# Mutating a minibinder against an Orrella DUF1840 protein

The target was the DUF1840 domain-containing protein from Orrella.

Target sequence: MLVTFSSKADMDVMMMEKDARQVLTAAGKITGPEIPERGVFTVEQIDEALHSLQLAIGQESASMDRHPDDQDEDEDDRKPKTKEVVLLAQRASPLMQMMRKSKQANAPVMWETGSGW

Starting binder sequence: GIYPVVLPFKINGEEVKLIAEVDDDKPAPVDYEALNKDGEEVEIDILSITVDPVYDDKEVVLTVYFEVEDANGKEYKMILVETFPLN

Co-folded model of the target and the binder:
Amino acid sequence: MLVTFSSKADMDVMMMEKDARQVLTAAGKITGPEIPERGVFTVEQIDEALHSLQLAIGQESASMDRHPDDQDEDEDDRKPKTKEVVLLAQRASPLMQMMRKSKQANAPVMWETGSGW
Amino acid sequence: GIYPVVLPFKINGEEVKLIAEVDDDKPAPVDYEALNKDGEEVEIDILSITVDPVYDDKEVVLTVYFEVEDANGKEYKMILVETFPLN
């Protein structure tokens, strides 16, 4: 089954349901195995979704969440990323780009499922 | 290496199947065709391909990014993830 992400700020991004499930779960939009046939990241939700995705793929520094008086840099130690994290980053990258463009254009990101072959 | 891939997607509300051979060292497909549900060719242009392999001891997972243009000039991004055994 194909999932199509759309925004007026970018071209459509299409991926298979198995990949979209992983990305939407990482973005905090779903918690179960089923993807709603239609969904939306509202303009207000985009920043939180991007943050969740960035944390899941290791691109968001936990230092953004640190208190100003915390000088310990242990969380900056870069551990080797697992295969699963690398694959998630690859799958999520075009959607994250769409989200960034959509935030700048003040536009929502939507998805719709459809029949695959 | 050269890998066969099949990717379903939608153009102008029509479901099509992209059948391609991609090389993980090259930015262009070796060969491709797009067919609708009735088996008829649908005219598309593949504008670019990017292939990102991830290997472990027993398999390679290819993430293939396509930029595609339909006959009306509308552009789409597509992501295909396929796993191939190493042996």

All structures and outcomes here came from a structure prediction model, not from measurement, and real binding may differ.

## Variant 1: K10R and K17L

K10R and K17L left predicted binding about the same, so the starting design remained the current lead. In binder strand 1, Lys10 had only grazed the target, whereas arginine hydrogen-bonded to the backbone of target Gly114, without evident benefit. In strand 2, Leu17 lay against target Trp117 as lysine had.

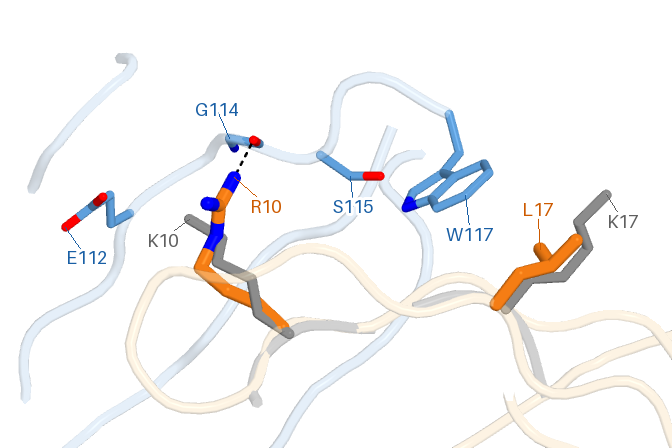
K10R and K17L near target Glu112, Gly114, Ser115 and Trp117, with old side chains gray, new ones orange and target residues blue. Only one of the repeated predictions is pictured each time, with dashes for its possible hydrogen bonds; a bond that most other predictions lack is treated as absent in the text.

## Variant 2: D52V and M78L

With D52V and M78L, predicted binding was stronger, and this variant became the current lead. In strand 4, Val52 rested against target Gln90, which aspartate had hardly reached. In strand 6, Leu78 kept methionine's contact with target Met14. Replacing a charge with a nonpolar contact may have helped, but neither mutation was tested alone.

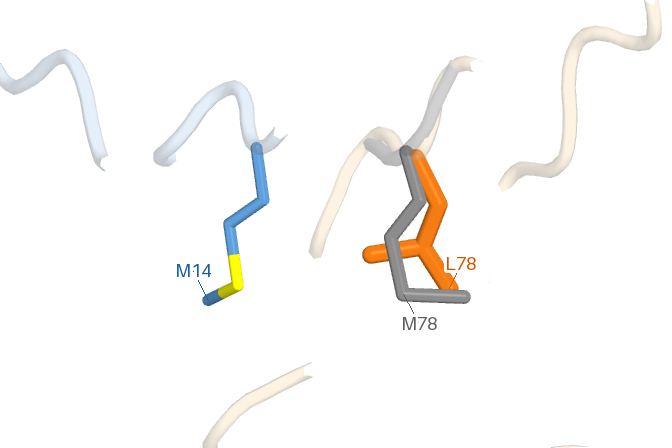
M78L beside target Met14.

## Variant 3: K17M and K77R

K17M and K77R made little difference to the prediction and were dropped. Met17 lost lysine's contact with target Trp117. In strand 6, Arg77 gave up a hydrogen bond to target Gln97 but, being positive too, preserved the salt bridge to Asp10.

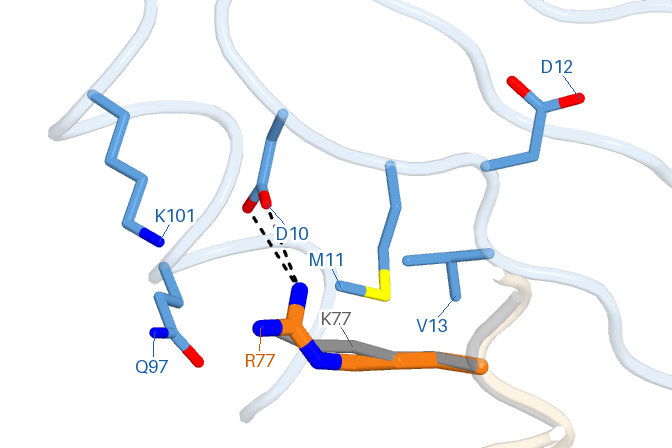
K77R among target Asp10, Met11, Asp12, Val13, Gln97 and Lys101.

## Variant 4: K10I, K77N and V81R

The combination of K10I, K77N and V81R came out far behind the current lead in the prediction. Ile10 still touched target Leu2. The short, neutral Asn77 retained backbone hydrogen bonds to target Asp12 and Met14 but lost the links to Asp10 and Gln97.

Further along strand 6, Arg81 traded valine's backbone hydrogen bond to target Lys18 for a salt bridge with Asp19, close to the target's positive Arg91. Both lost bonds and repulsion could have contributed.

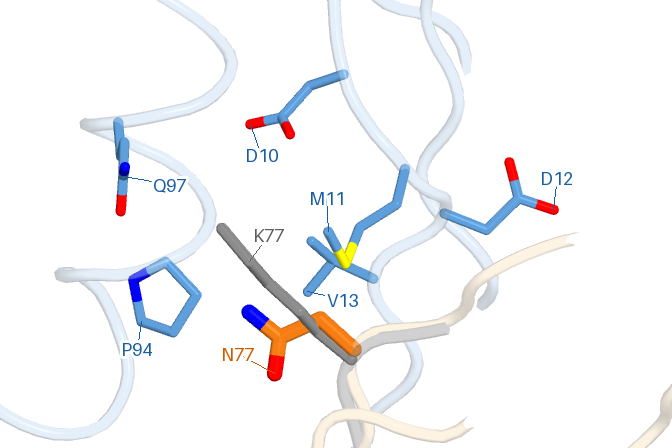
K77N with target Asp10, Met11, Asp12, Val13, Pro94 and Gln97.

## Variant 5: L7F, V54L and V81L

L7F, V54L and V81L made the design more likely to bind, by the model, and all were carried forward. In strand 1, Leu7 had lacked a stable contact, while phenylalanine reached target Leu2, Met14 and Met16. Leu54, in strand 4, added target Val86 to its neighbors Lys83 and Leu87, and binder Leu81 newly reached that same Leu87. Together, the larger side chains probably buried more hydrophobic surface.

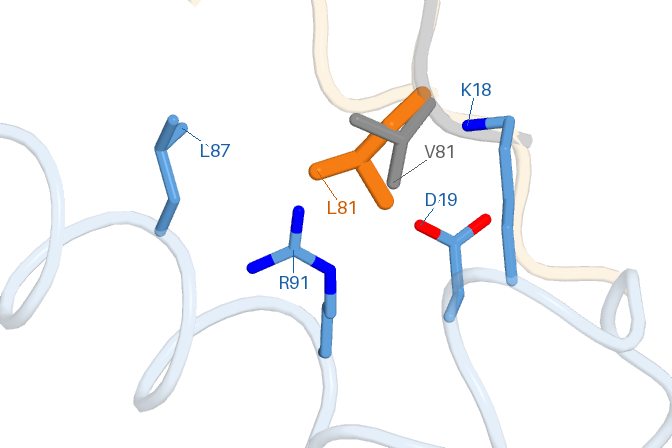
V81L beside target Lys18, Asp19, Leu87 and Arg91.

## Variant 6: I79Y and L81W

After I79Y and L81W, predicted binding was much weaker, and the current lead stood. Tyr79, in strand 6, exchanged contact with target Met15 for Val13, and Trp81 lost target Leu87. Binder Val52 also parted from target Gln90. The aromatic rings may have been too bulky for this stretch, where the binder's backbone paired with a target strand.

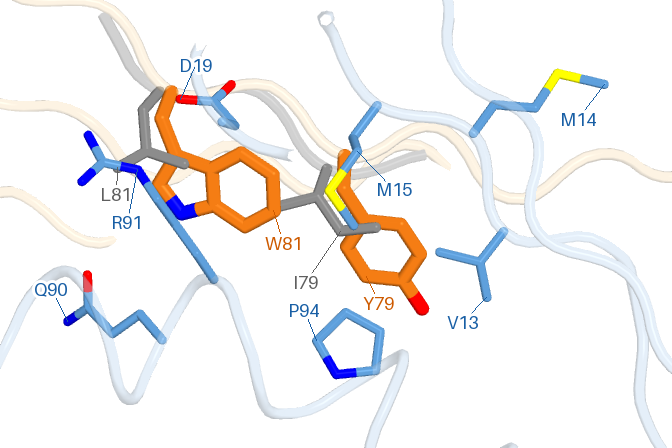
L81W and I79Y amid target Val13, Met14, Met15, Asp19, Gln90, Arg91 and Pro94.

## Variant 7: E75V and L81I

E75V with L81I came out behind in the prediction, and neither was kept. Val75, in strand 6, touched target Met11 as glutamate had. Ile81, which branches nearer the backbone than leucine, no longer reached target Leu87. This pairing could not show which mutation was responsible.

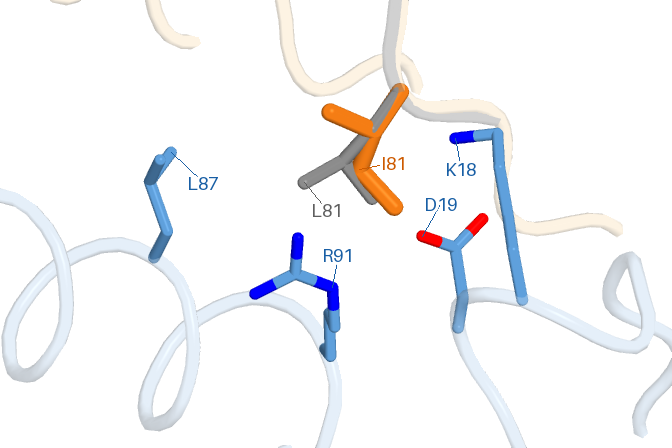
L81I near target Lys18, Asp19, Leu87 and Arg91.

## Variant 8: D56M, T63I and L81A

D56M, T63I and L81A left the design far less likely to bind, by the model, and were discarded. Met56, in strand 4, touched target Lys83 without aspartate's salt bridge, and binder Glu59 lost its bridge to that lysine too. In strand 5, Ile63 gained contact with target Leu87 but lacked threonine's hydrogen bond to Gln90. The small Ala81 retained only target Arg91. New nonpolar contacts apparently could not offset these losses.

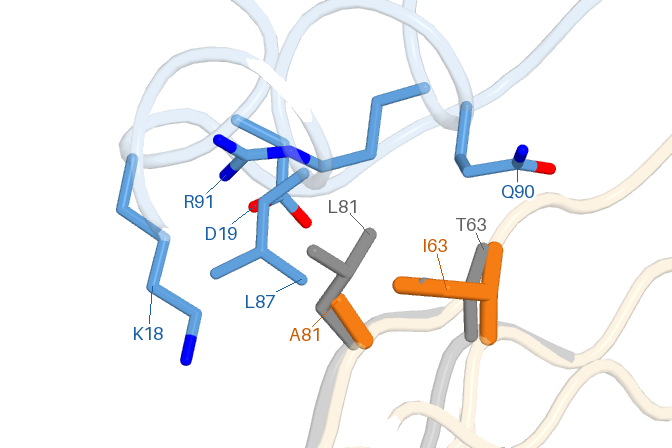
L81A and T63I with target Lys18, Asp19, Leu87, Gln90 and Arg91.

## Variant 9: V16R and E75H

The variant carrying V16R and E75H drew level in the prediction, leaving the current lead in place. In strand 2, Val16 had only brushed target Trp117, and arginine found no lasting partner. His75 took over glutamate's contact with target Met11.

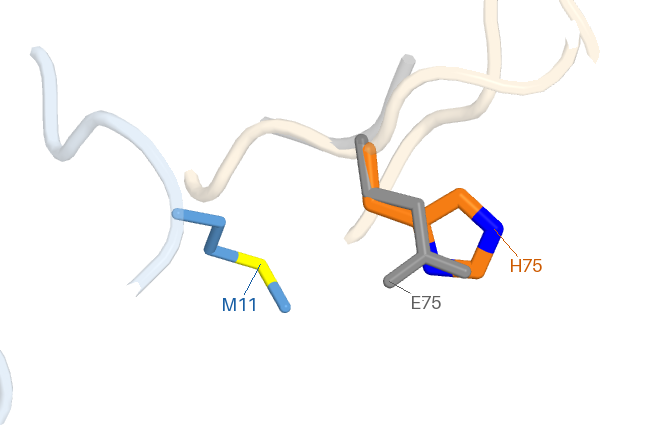
E75H next to target Met11.

## Variant 10: F7Y and D56A

F7Y and D56A weakened predicted binding and were not retained. Tyr7 hydrogen-bonded to the backbone of target Met14 in place of phenylalanine's nonpolar contact, while binder Phe9 and Lys10 lost target Leu2. Ala56 could not maintain the salt bridge to target Lys83. A hydroxyl in a hydrophobic patch, the missing charge, or both might explain the result.

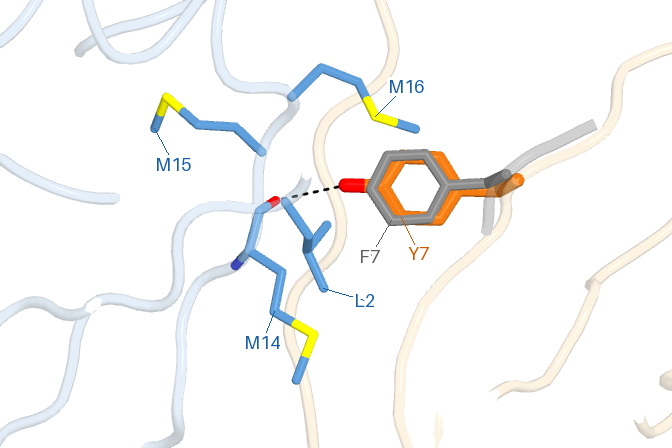
F7Y among target Leu2, Met14, Met15 and Met16.

## Variant 11: E15P and E75K

E15P and E75K came out ahead in the prediction, making this variant the current lead. In strand 2, Glu15 had touched target Trp117, whereas proline lay along Ser115, Gly116 and Trp117. Binder Phe9 gained a backbone hydrogen bond to that tryptophan, and Phe7 reached target Met15. Lys75 kept the contact with target Met11. Proline's rigid ring may have settled the target's tail, although the charge reversal at position 75 could also have mattered.

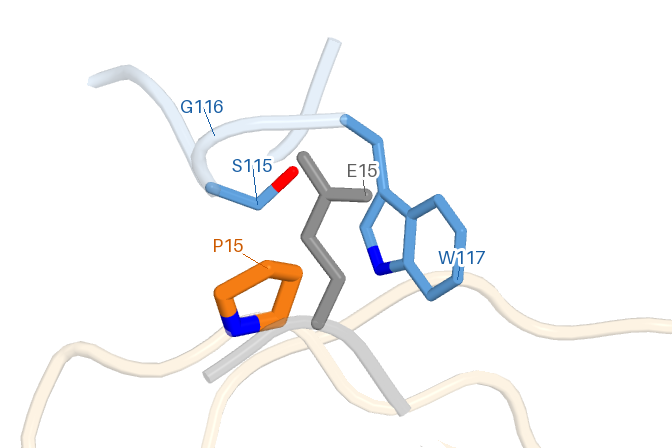
E15P alongside target Ser115, Gly116 and Trp117.

## Variant 12: K74E and K77R

With K74E and K77R, predicted binding hardly moved, and the current lead stayed. In strand 6, Glu74 lost lysine's salt bridge to target Asp12. Arg77 gained one with target Asp10, but lost Gln97 and sat near the like-charged Lys101. These effects may have been small or may have cancelled.

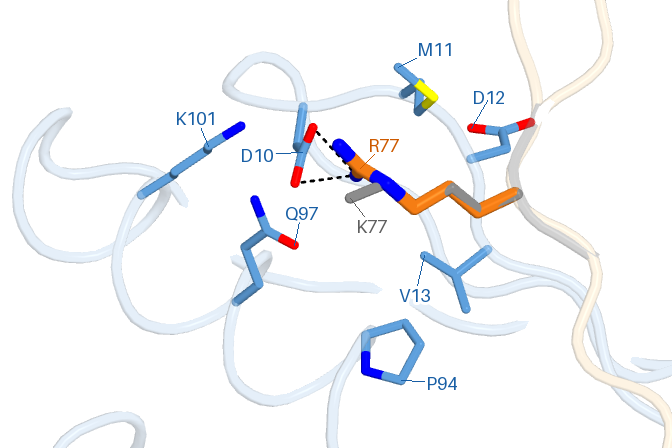
K77R near target Asp10, Met11, Asp12, Val13, Gln97 and Lys101.

## Variant 13: K17F and L54I

By the model, K17F and L54I made binding less likely, so both were dropped. Phe17 lost lysine's contact with target Trp117, binder Phe9 lost its hydrogen bond there, and Phe7 separated from target Met14 and Met15. Ile54 kept all of leucine's partners. The contacts suggested a disturbance around the target's tail, without excluding a cost from isoleucine's shape.

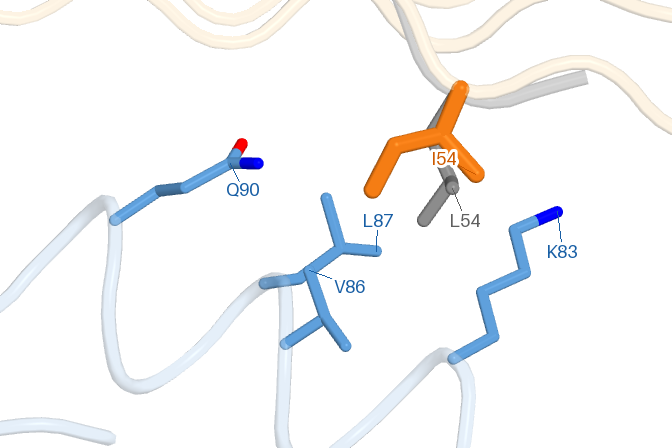
L54I facing target Lys83, Val86, Leu87 and Gln90.

## Variant 14: K75Q and L78V

K75Q and L78V gave much weaker predicted binding than the current lead. Gln75 still met target Met11, but the shorter Val78 scarcely reached target Met14. Binder Lys10 also lost that methionine and its salt bridge to target Glu112. Since position 75 had tolerated quite different side chains, poorer packing around the methionine seemed the likelier cause.

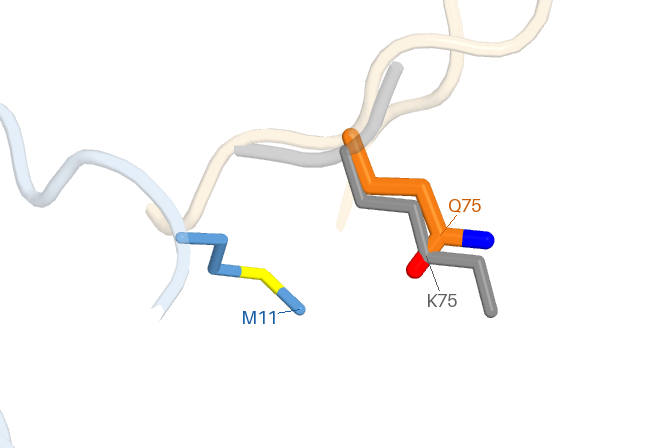
K75Q beside target Met11.

## Variant 15: K74R and L81I

The prediction for K74R with L81I was essentially unchanged, and neither was adopted. Arg74 lost the salt bridge to target Asp12, and Ile81 again lost target Leu87. Neither contact appeared essential, which hinted that E75V had contributed to the setback in variant 7, though the backgrounds differed.

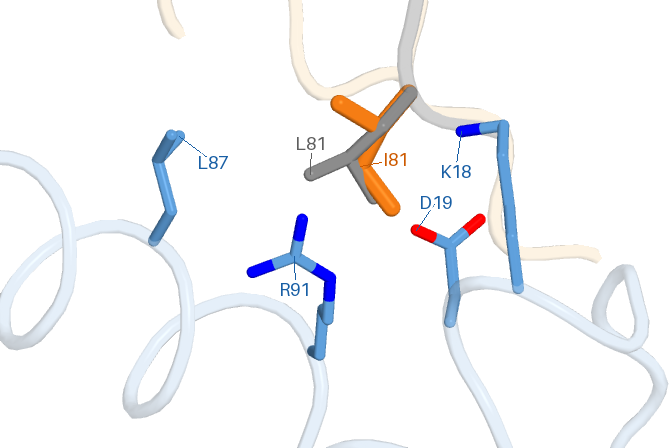
L81I with target Lys18, Asp19, Leu87 and Arg91.

## Variant 16: L54I and L81R

L54I and L81R fell behind the current lead in the prediction. Ile54 again preserved leucine's contacts. Arg81 formed a salt bridge with target Asp19 but lost Leu87 and the backbone hydrogen bond to Lys18, and approached Arg91. Repulsion was plausible, as in variant 4, but L54I had also appeared in an earlier setback.

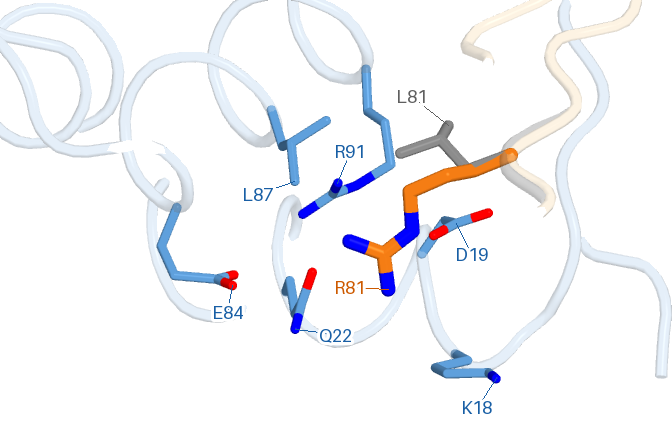
L81R among target Lys18, Asp19, Gln22, Glu84, Leu87 and Arg91.

## The final design

Variant 11 was best overall and came out far ahead of the start in the prediction. It carried L7F, E15P, D52V, V54L, E75K, M78L and V81L.

Final binder sequence: GIYPVVFPFKINGEPVKLIAEVDDDKPAPVDYEALNKDGEEVEIDILSITVVPLYDDKEVVLTVYFEVEDANGKKYKLILLETFPLN

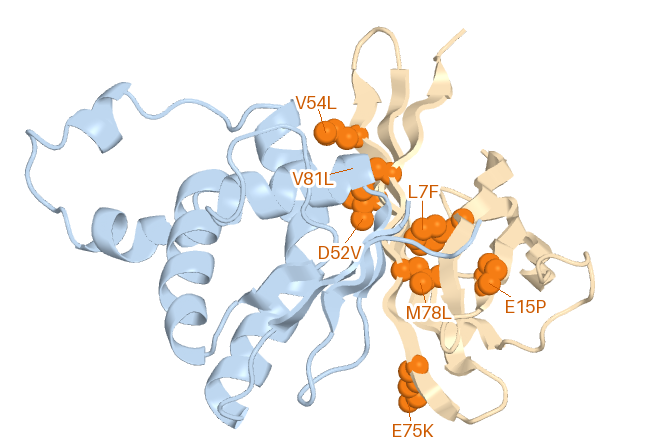
The final complex, with the target pale blue, the binder pale orange and side chains that differ from the start as orange spheres.

## What the predictions favored

Because mutations always came in groups, these preferences were inferred. The predictions favored binder Lys77 and Ile79 pairing through their backbones with target Asp12 and Met14, with Phe7 and Leu78 covering the target's methionine-rich strand. Position 77 also accepted arginine, while positions 74 and 75 allowed some variety.

Against the target's helices, the model preferred medium aliphatic side chains at binder positions 52, 54 and 81. The best design also kept Asp56 and Glu59 paired with target Lys83, and Thr63 bonded to target Gln90. Binder Pro15 and Lys17 lay against the target's terminal Trp117.

The changes to avoid, by the model, were large aromatics at binder positions 79 and 81, arginine or alanine at 81, shorter side chains at 77 and 78, loss of the acid at 56, and possibly isoleucine at 54.